Side-chain choices for an Fv against a Pseudoxanthomonas response regulator

The Fv covers two helices and their neighbouring loops on a putative two-component system response regulator from Pseudoxanthomonas. This surface mixes small hydrophobic patches with acidic and basic side chains.

Target sequence: MSQPLRVLLVEDQADLRELMADALTGLGMQVATAADANSALSLLDADPVVDVLLSDVYMPGQMSGAELAVRVCSKFPEVRVILASGQGRHQLPELPASVEFVQKPYSLAQLIGLLRNRASA

Starting Fv: VH: EVQLVQSGAEVKKPGASVKVSCKASGYTFTRYWMHWVRQAPGQGLEWIGGIRPRYGTTKYRRKFQGRVTMTADTSTSTVYMELSSLRSEDTAVYYCTREKLLSIYDFFDYWGQGTLVTVSS VL: DVQVTQSPSSLSASVGDRVTITCRSSQSIYLDLLASGFSWYLHKPGKAPQLLIYGASNRASGVPDRFSGSGSGTDFTLTISSLQPEDFATYYCLQLVYGSYTFGQGTKVEIK

Predicted starting complex, target first:
């Protein structure tokens, strides 16, 4: 029997953050949210169990989603990192090989398919 | 007051194993990586690997992969490093040191007193 | 992995001298992460290493202000503005990025 997927959603737009969190929660996932990279790191340091970090590549603030991904892969290697980008993977800065991508625009079905792929690992 | 207290000096023969301990106090043990760094006579500092105590997640320098095992006991706030198939070039002072998870900066702020491991026939 | 080159390997100096030690990290596409993961340590025989500088330029607690760090991109410098008797030691830089932990080779600062 699969455990509920625990997702940390990093999204700077409050309406979109709430909408996405509600949708994922309705599908049986446990969702925590952060508005920026620093908030996401603070949540991870508070020591919750997180399976997946989901963030945009480009976010306003001191730290981009790409920079967040590098730090999470280094400091929290058990956390799976998924970045959303309007660009193709090879157009982005080099990132750790473990980082997964979803290209914008994407459907909720594409996102859910990618998220649930964790269960086979 | 943060303290990292290591086990005492060891003398080993080639081919044996050594297990060095590092007991932490004065901080939240699970919010830091614990690392091991050594210095062989006449040599510089060399990173061996680290462990995230909450999950037991490890990362090792490739040179030590297959010979080093790091474990943590959260009930005693103690990290162990075991190095097997010892050779004379493994003679060194071994230090534990910690790295904070939540920081925009990455560094080793507190160090154990060091444990001399001597490998001789 | 990121490579780090530290220079000089040794130097001789007198009390009161200004001392400069440099480290160069190999190229990385995340240059601002190089600085945030860059630190300097002092190490004396028989003692544990001691953190001096973190984030390329921030003095650790209790470190005298004669120690300063600077640099960005791939080049980093530790400066001791007026060398004191307790400063004769070996100095190491550390570059942490992408889960890679690489010390410089060390600089032994000896009394002239």

All structures and outcomes here are computed, with binding inferred from modelled complexes rather than measured. Binder residues carry HC or LC for heavy or light chain, and unprefixed residues are the target's. Numbering runs sequentially along each chain. The starting Fv is the first running best.

The HC R52->N + HC L101->Q mutant is predicted to lose affinity. HC R52 originally pairs with E78 and leans on F76, while HC L101 covers K75 and F76. The mutant cannot be placed reliably, but losing both charge and hydrophobic surface around F76 is a plausible cause.

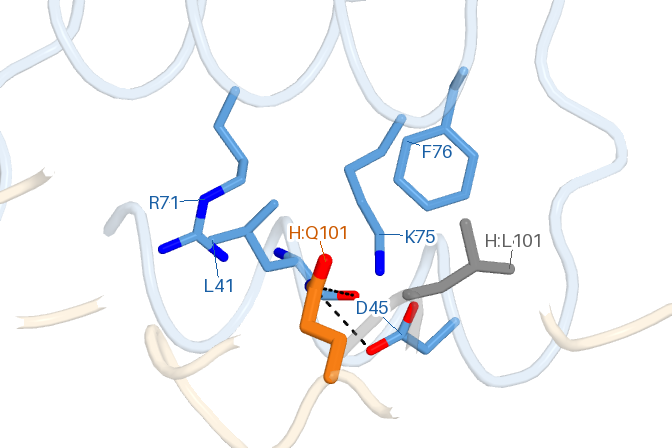
HC L101->Q near K75 and F76, with the old side chain gray, the new one orange and target residues blue. Throughout, dashed lines are the polar contacts of just the one model drawn; the discussion ignores those that don't recur across predictions.

Set against the running best, HC R52->F + HC Y105->Q has inferior predicted binding. Its binding geometry is uncertain. HC Y105 only grazes R71 beforehand, so the likelier cost is phenylalanine's inability to form the E78 salt bridge.

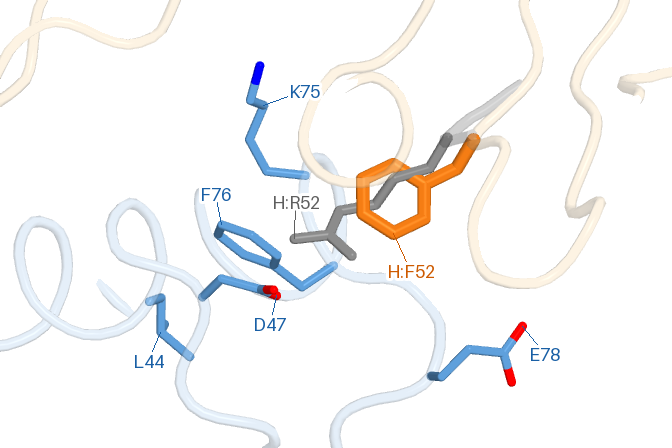
HC R52->F near target F76 and E78.

HC L102->N + LC G99->T seems favorable to binding in the model, and both mutations carry forward. Leucine merely rests against D45, whereas the asparagine amide adds a hydrogen bond, a sensible match for an acid. LC T99 loses the glycine's backbone hydrogen bond to S74, but LC Y98 gains one. Neither mutation can be credited alone.

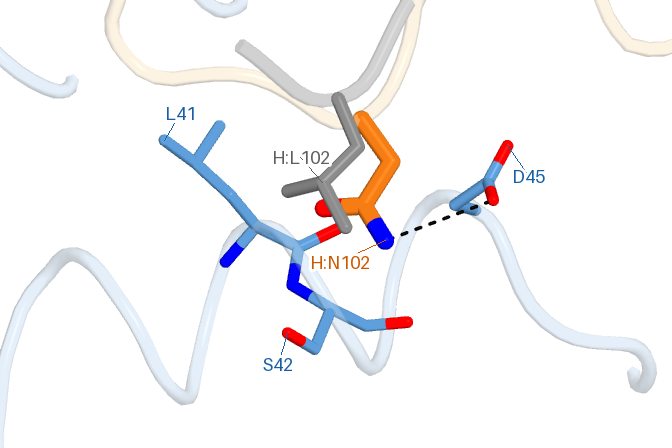
HC L102->N beside target L41, S42 and D45.

With HC I104->P + LC Y30->F + LC S36->L in place, the target is predicted to be engaged about as well as by the running best, which stays. Proline keeps the backbone bond to R71 but loses M63 packing, and leucine gives up serine's hydrogen bond to R71. Broader contact by LC F30 around V70 may compensate.

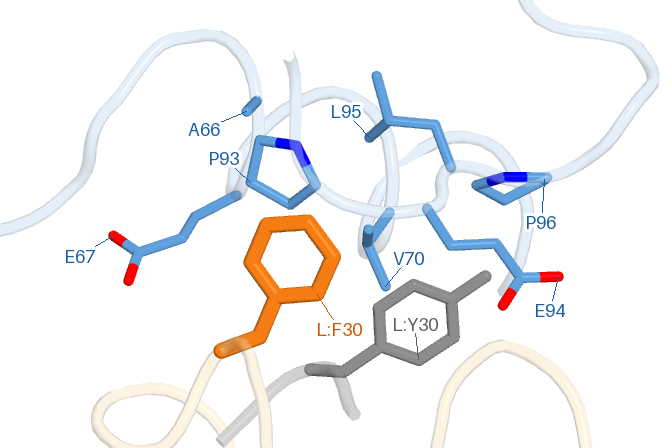
LC Y30->F among target A66, E67, V70, P93 and L95.

Computed binding strength for HC W33->R + HC K100->D is far lower than for the running best. Both original residues hydrogen-bond with K75, and the tryptophan also lies against P77. No dependable complex emerges, so disruption around K75 is only an inference.

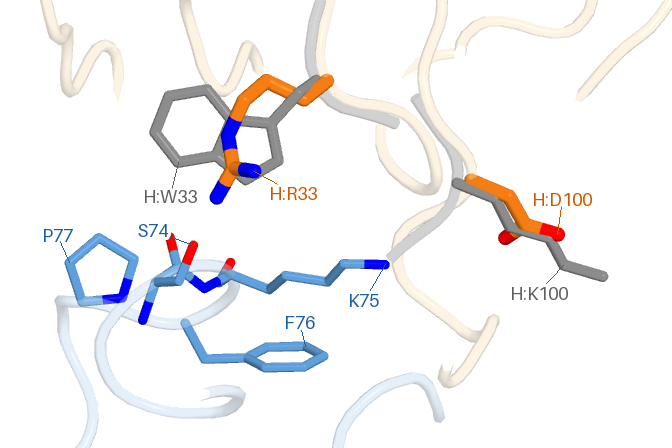
HC W33->R + HC K100->D laid onto the earlier pose, near target K75 and P77.

Swap in HC K100->E + LC Y30->F and the Fv ends up a weaker predicted binder, with no settled placement. Beforehand, the HC K100 backbone bonds to K75 and LC Y30 contacts V70 and E94. Since LC F30 appears in an earlier neutral mutant, suspicion falls on the charge reversal.

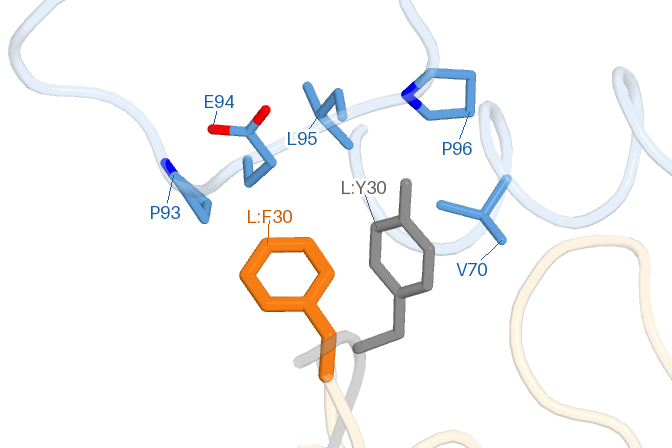
LC Y30->F near target V70 and E94.

The HC R31->N + HC Y105->N mutant is expected to roughly keep the affinity of the running best, and is not adopted. HC position 31 only skims D45 and A46 either way. Backbone bonds to K75 from HC positions 100 and 105 disappear, perhaps offset by new contacts from the same loop to N38 and L41.

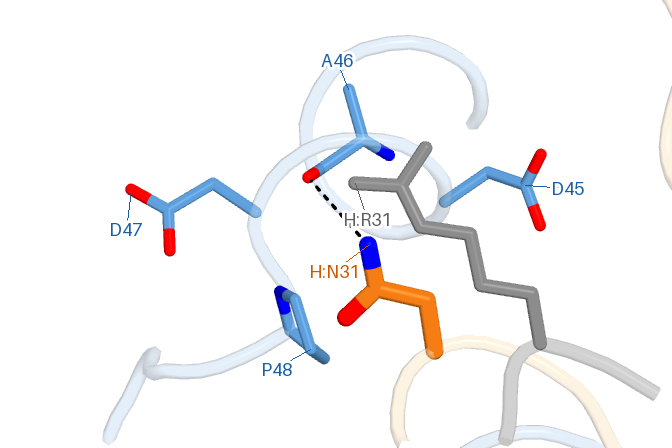
HC R31->N beside target D45, A46 and D47.

Compared with the running best, HC R54->D + HC K100->D + LC Y30->M shows far inferior modelled binding. No trustworthy arrangement results. Aspartate replaces the salt-bridge partner of D47, possibly turning attraction into repulsion, while HC position 100 again turns acidic and methionine removes the ring beside V70 and E94.

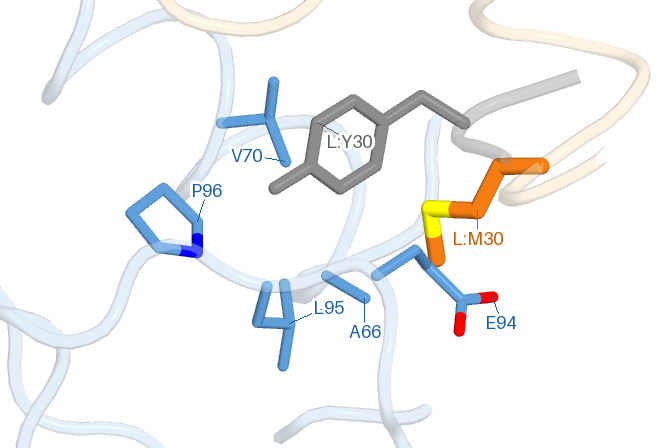
LC Y30->M near target V70, E94 and L95.

Placed in the running best, HC S103->G + LC L33->Y appears highly favorable to predicted binding, and both are kept. Tyrosine retains leucine's contacts with E67 and V70, reaches R71 and adds a backbone bond to E67. Glycine loses a backbone bond to R71, yet HC L101 now meets L41 and D45, and HC I104 meets A37. Removing a side chain may let this loop settle against the helix.

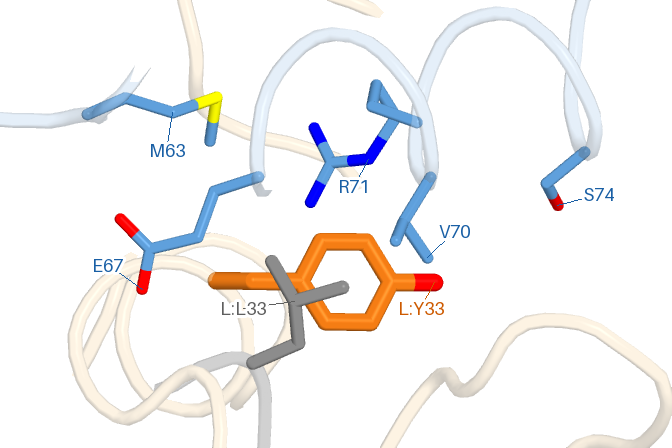
LC L33->Y beside target E67, V70 and R71.

With HC I104->Y + HC Y105->F + LC Y33->I, the target is engaged far worse in the prediction. HC I104 fits among A37, N38, L41, Q62 and M63, whereas tyrosine keeps only M63 from that packing, suggesting it is too bulky. HC F105 lacks the hydrogen bond to Q62, and LC I33 loses the R71 contact and the E67 backbone bond.

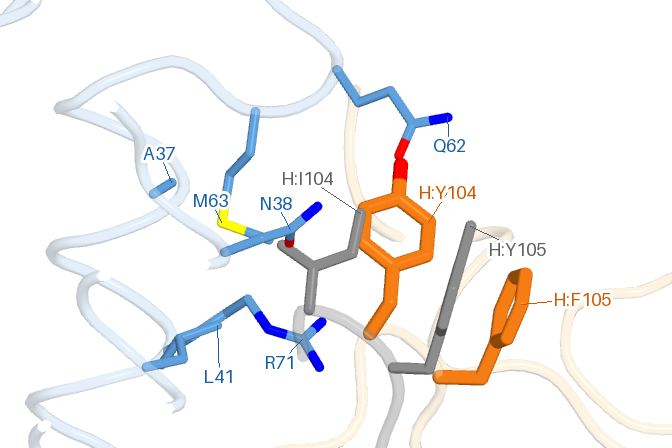
HC I104->Y + HC Y105->F near target N38, L41, Q62 and M63.

Predicted binding strength for LC Y30->F + LC Y33->L + LC T99->F seems level with the running best, which stands. LC F30 loses hydrogen bonds to the P93 and E94 backbone, while LC F99 gains contact with C73, S74 and P96. LC L33 preserves the tyrosine's contacts, so a ring seems unnecessary there.

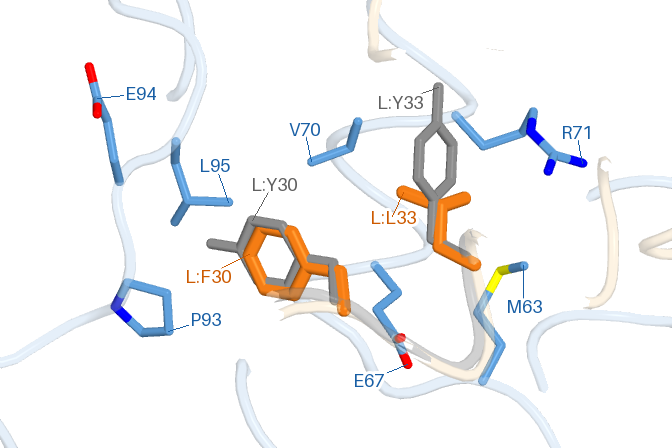
LC Y30->F + LC Y33->L near target E67, V70, P93 and E94.

Introduce HC L101->Y + LC Y98->L and the Fv is expected to bind more weakly. HC L101 spans L41, D45, K75 and F76, but tyrosine holds only D45. LC Y98 covers V70, C73, S74 and P96, but leucine holds only V70. Either loss of packing could account for the result.

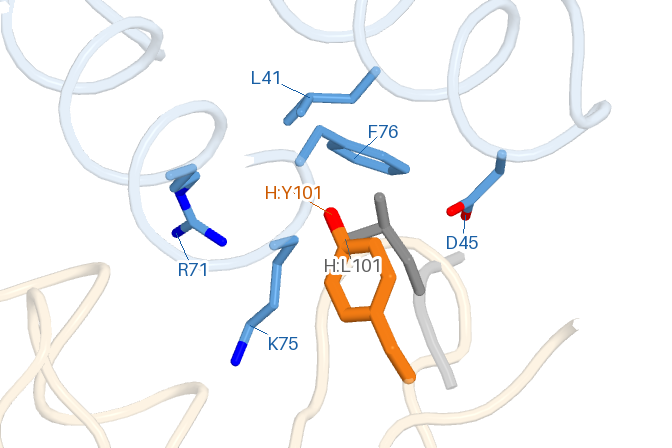
HC L101->Y among target L41, D45, K75 and F76.

The HC R54->D + LC Y33->W mutant is predicted to lose a great deal of affinity. Aspartate abandons the arginine's contact with P48, and tryptophan keeps V70 and R71 but lets go of E67. The salt bridge from HC R31 to D45 also disappears, so the damage may extend beyond the mutated sites.

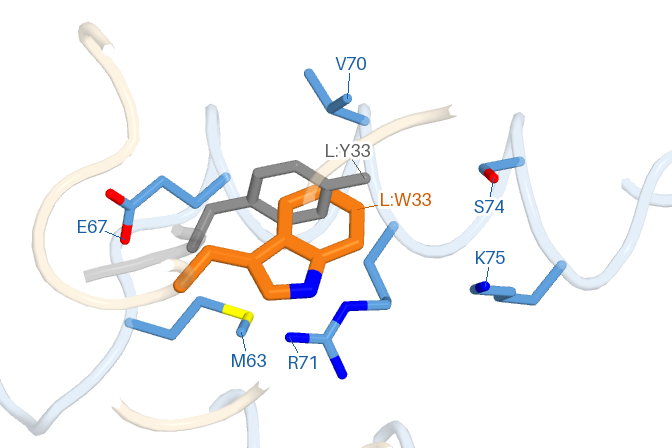
LC Y33->W beside target E67, V70 and R71.

Set against the running best, HC Y55->F + HC L101->P is practically indistinguishable in computed binding and is not retained. Phenylalanine stays against E78 and adds V49, so the hydroxyl looks dispensable. Proline loses L41 and D45 but, unlike tyrosine, preserves K75 and F76, which may explain the tolerance.

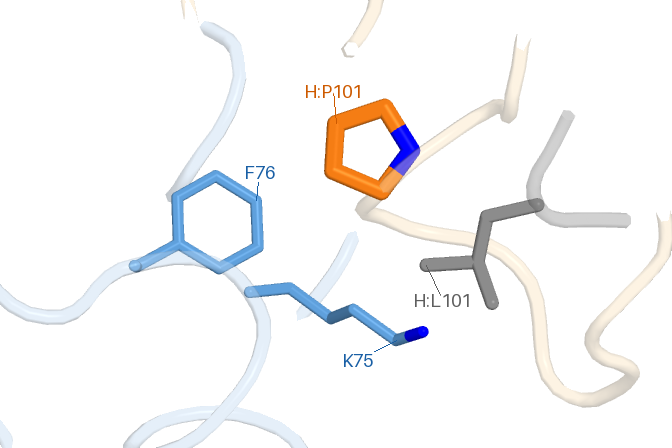
HC L101->P near target K75 and F76, with the old binder laid onto the new pose.

Modelled binding for HC R52->K + LC S36->Y looks far weaker than for the running best. Lysine keeps the E78 salt bridge and the bond to the K75 backbone, but no longer lies against F76. LC Y36 trades serine's hydrogen bond to R71 for contacts with Q62 and M63. HC L101 and HC I104 also lose some helix packing, which may add to the cost.

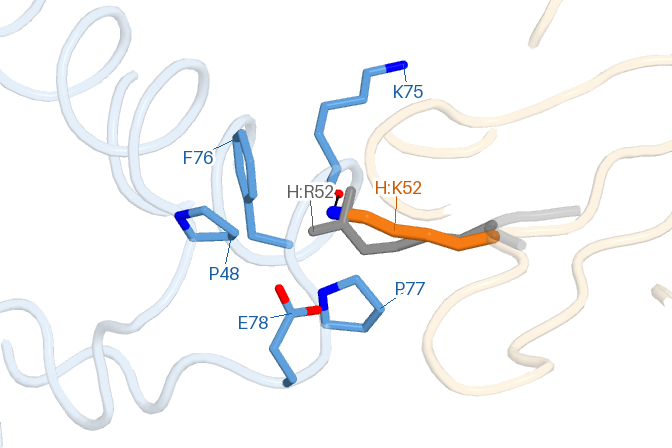
HC R52->K near target K75, F76 and E78.

With HC Y55->F + HC Y105->W + LC Y33->R in place, the target is predicted to be engaged better, and this becomes the running best. Arginine exchanges the tyrosine's packing for a salt bridge to E67 and a hydrogen bond to the G61 backbone, while LC L31 picks up V70. HC F55 still contacts E78, and HC W105 loses the Q62 hydrogen bond. The new charge pair is a plausible source of the gain, though it is not isolated.

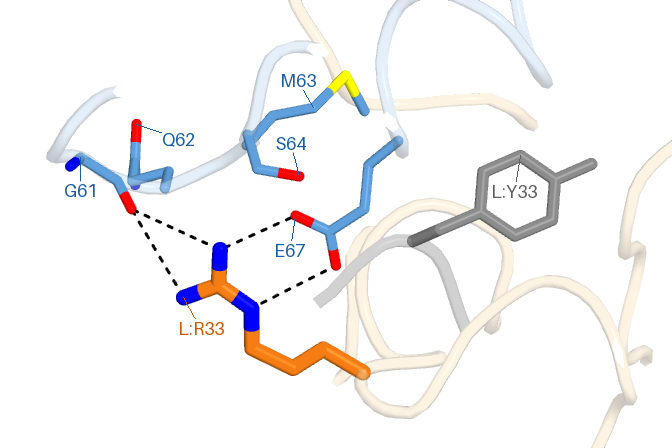
LC Y33->R near target G61 and E67, with the old binder laid onto the new pose.

That mutant is the overall best, with a confidently modelled interface and far better predicted binding than the start. It carries HC Y55->F + HC L102->N + HC S103->G + HC Y105->W + LC L33->R + LC G99->T.

Final Fv: VH: EVQLVQSGAEVKKPGASVKVSCKASGYTFTRYWMHWVRQAPGQGLEWIGGIRPRFGTTKYRRKFQGRVTMTADTSTSTVYMELSSLRSEDTAVYYCTREKLNGIWDFFDYWGQGTLVTVSS VL: DVQVTQSPSSLSASVGDRVTITCRSSQSIYLDRLASGFSWYLHKPGKAPQLLIYGASNRASGVPDRFSGSGSGTDFTLTISSLQPEDFATYYCLQLVYTSYTFGQGTKVEIK

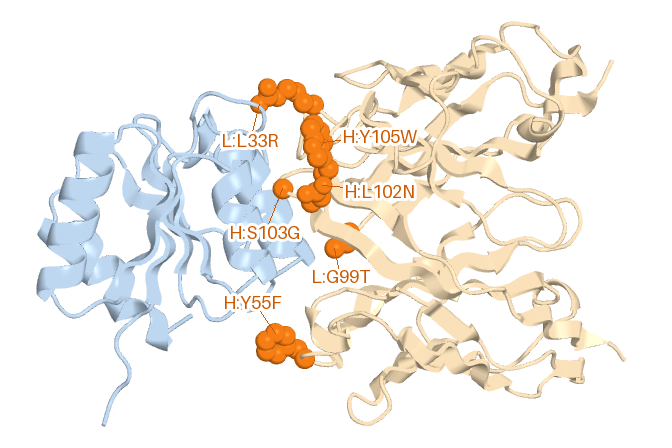
The final complex, with the target pale blue, the binder pale orange and side chains that differ from the start as orange spheres.

The predictions favor matching this target's charges locally: acidic HC E99 and HC D106 at the R71 and K75 patch, and arginines at HC 31, HC 52 and LC 33 facing D45, E78 and E67 respectively. They also favor aliphatic HC L101 and HC I104 against L41, in a loop with asparagine at HC 102 and glycine at HC 103. Aromatics suit HC 33 beside K75 and LC 30 and LC 98 around V70, while small, polar LC S36 suits R71.

Since the mutations come in groups, the warnings are inferences. The predictions disfavor acids at HC 54 or HC 100, replacing HC R52 even with lysine, and bulky rings at HC 101, HC 104 or LC 36.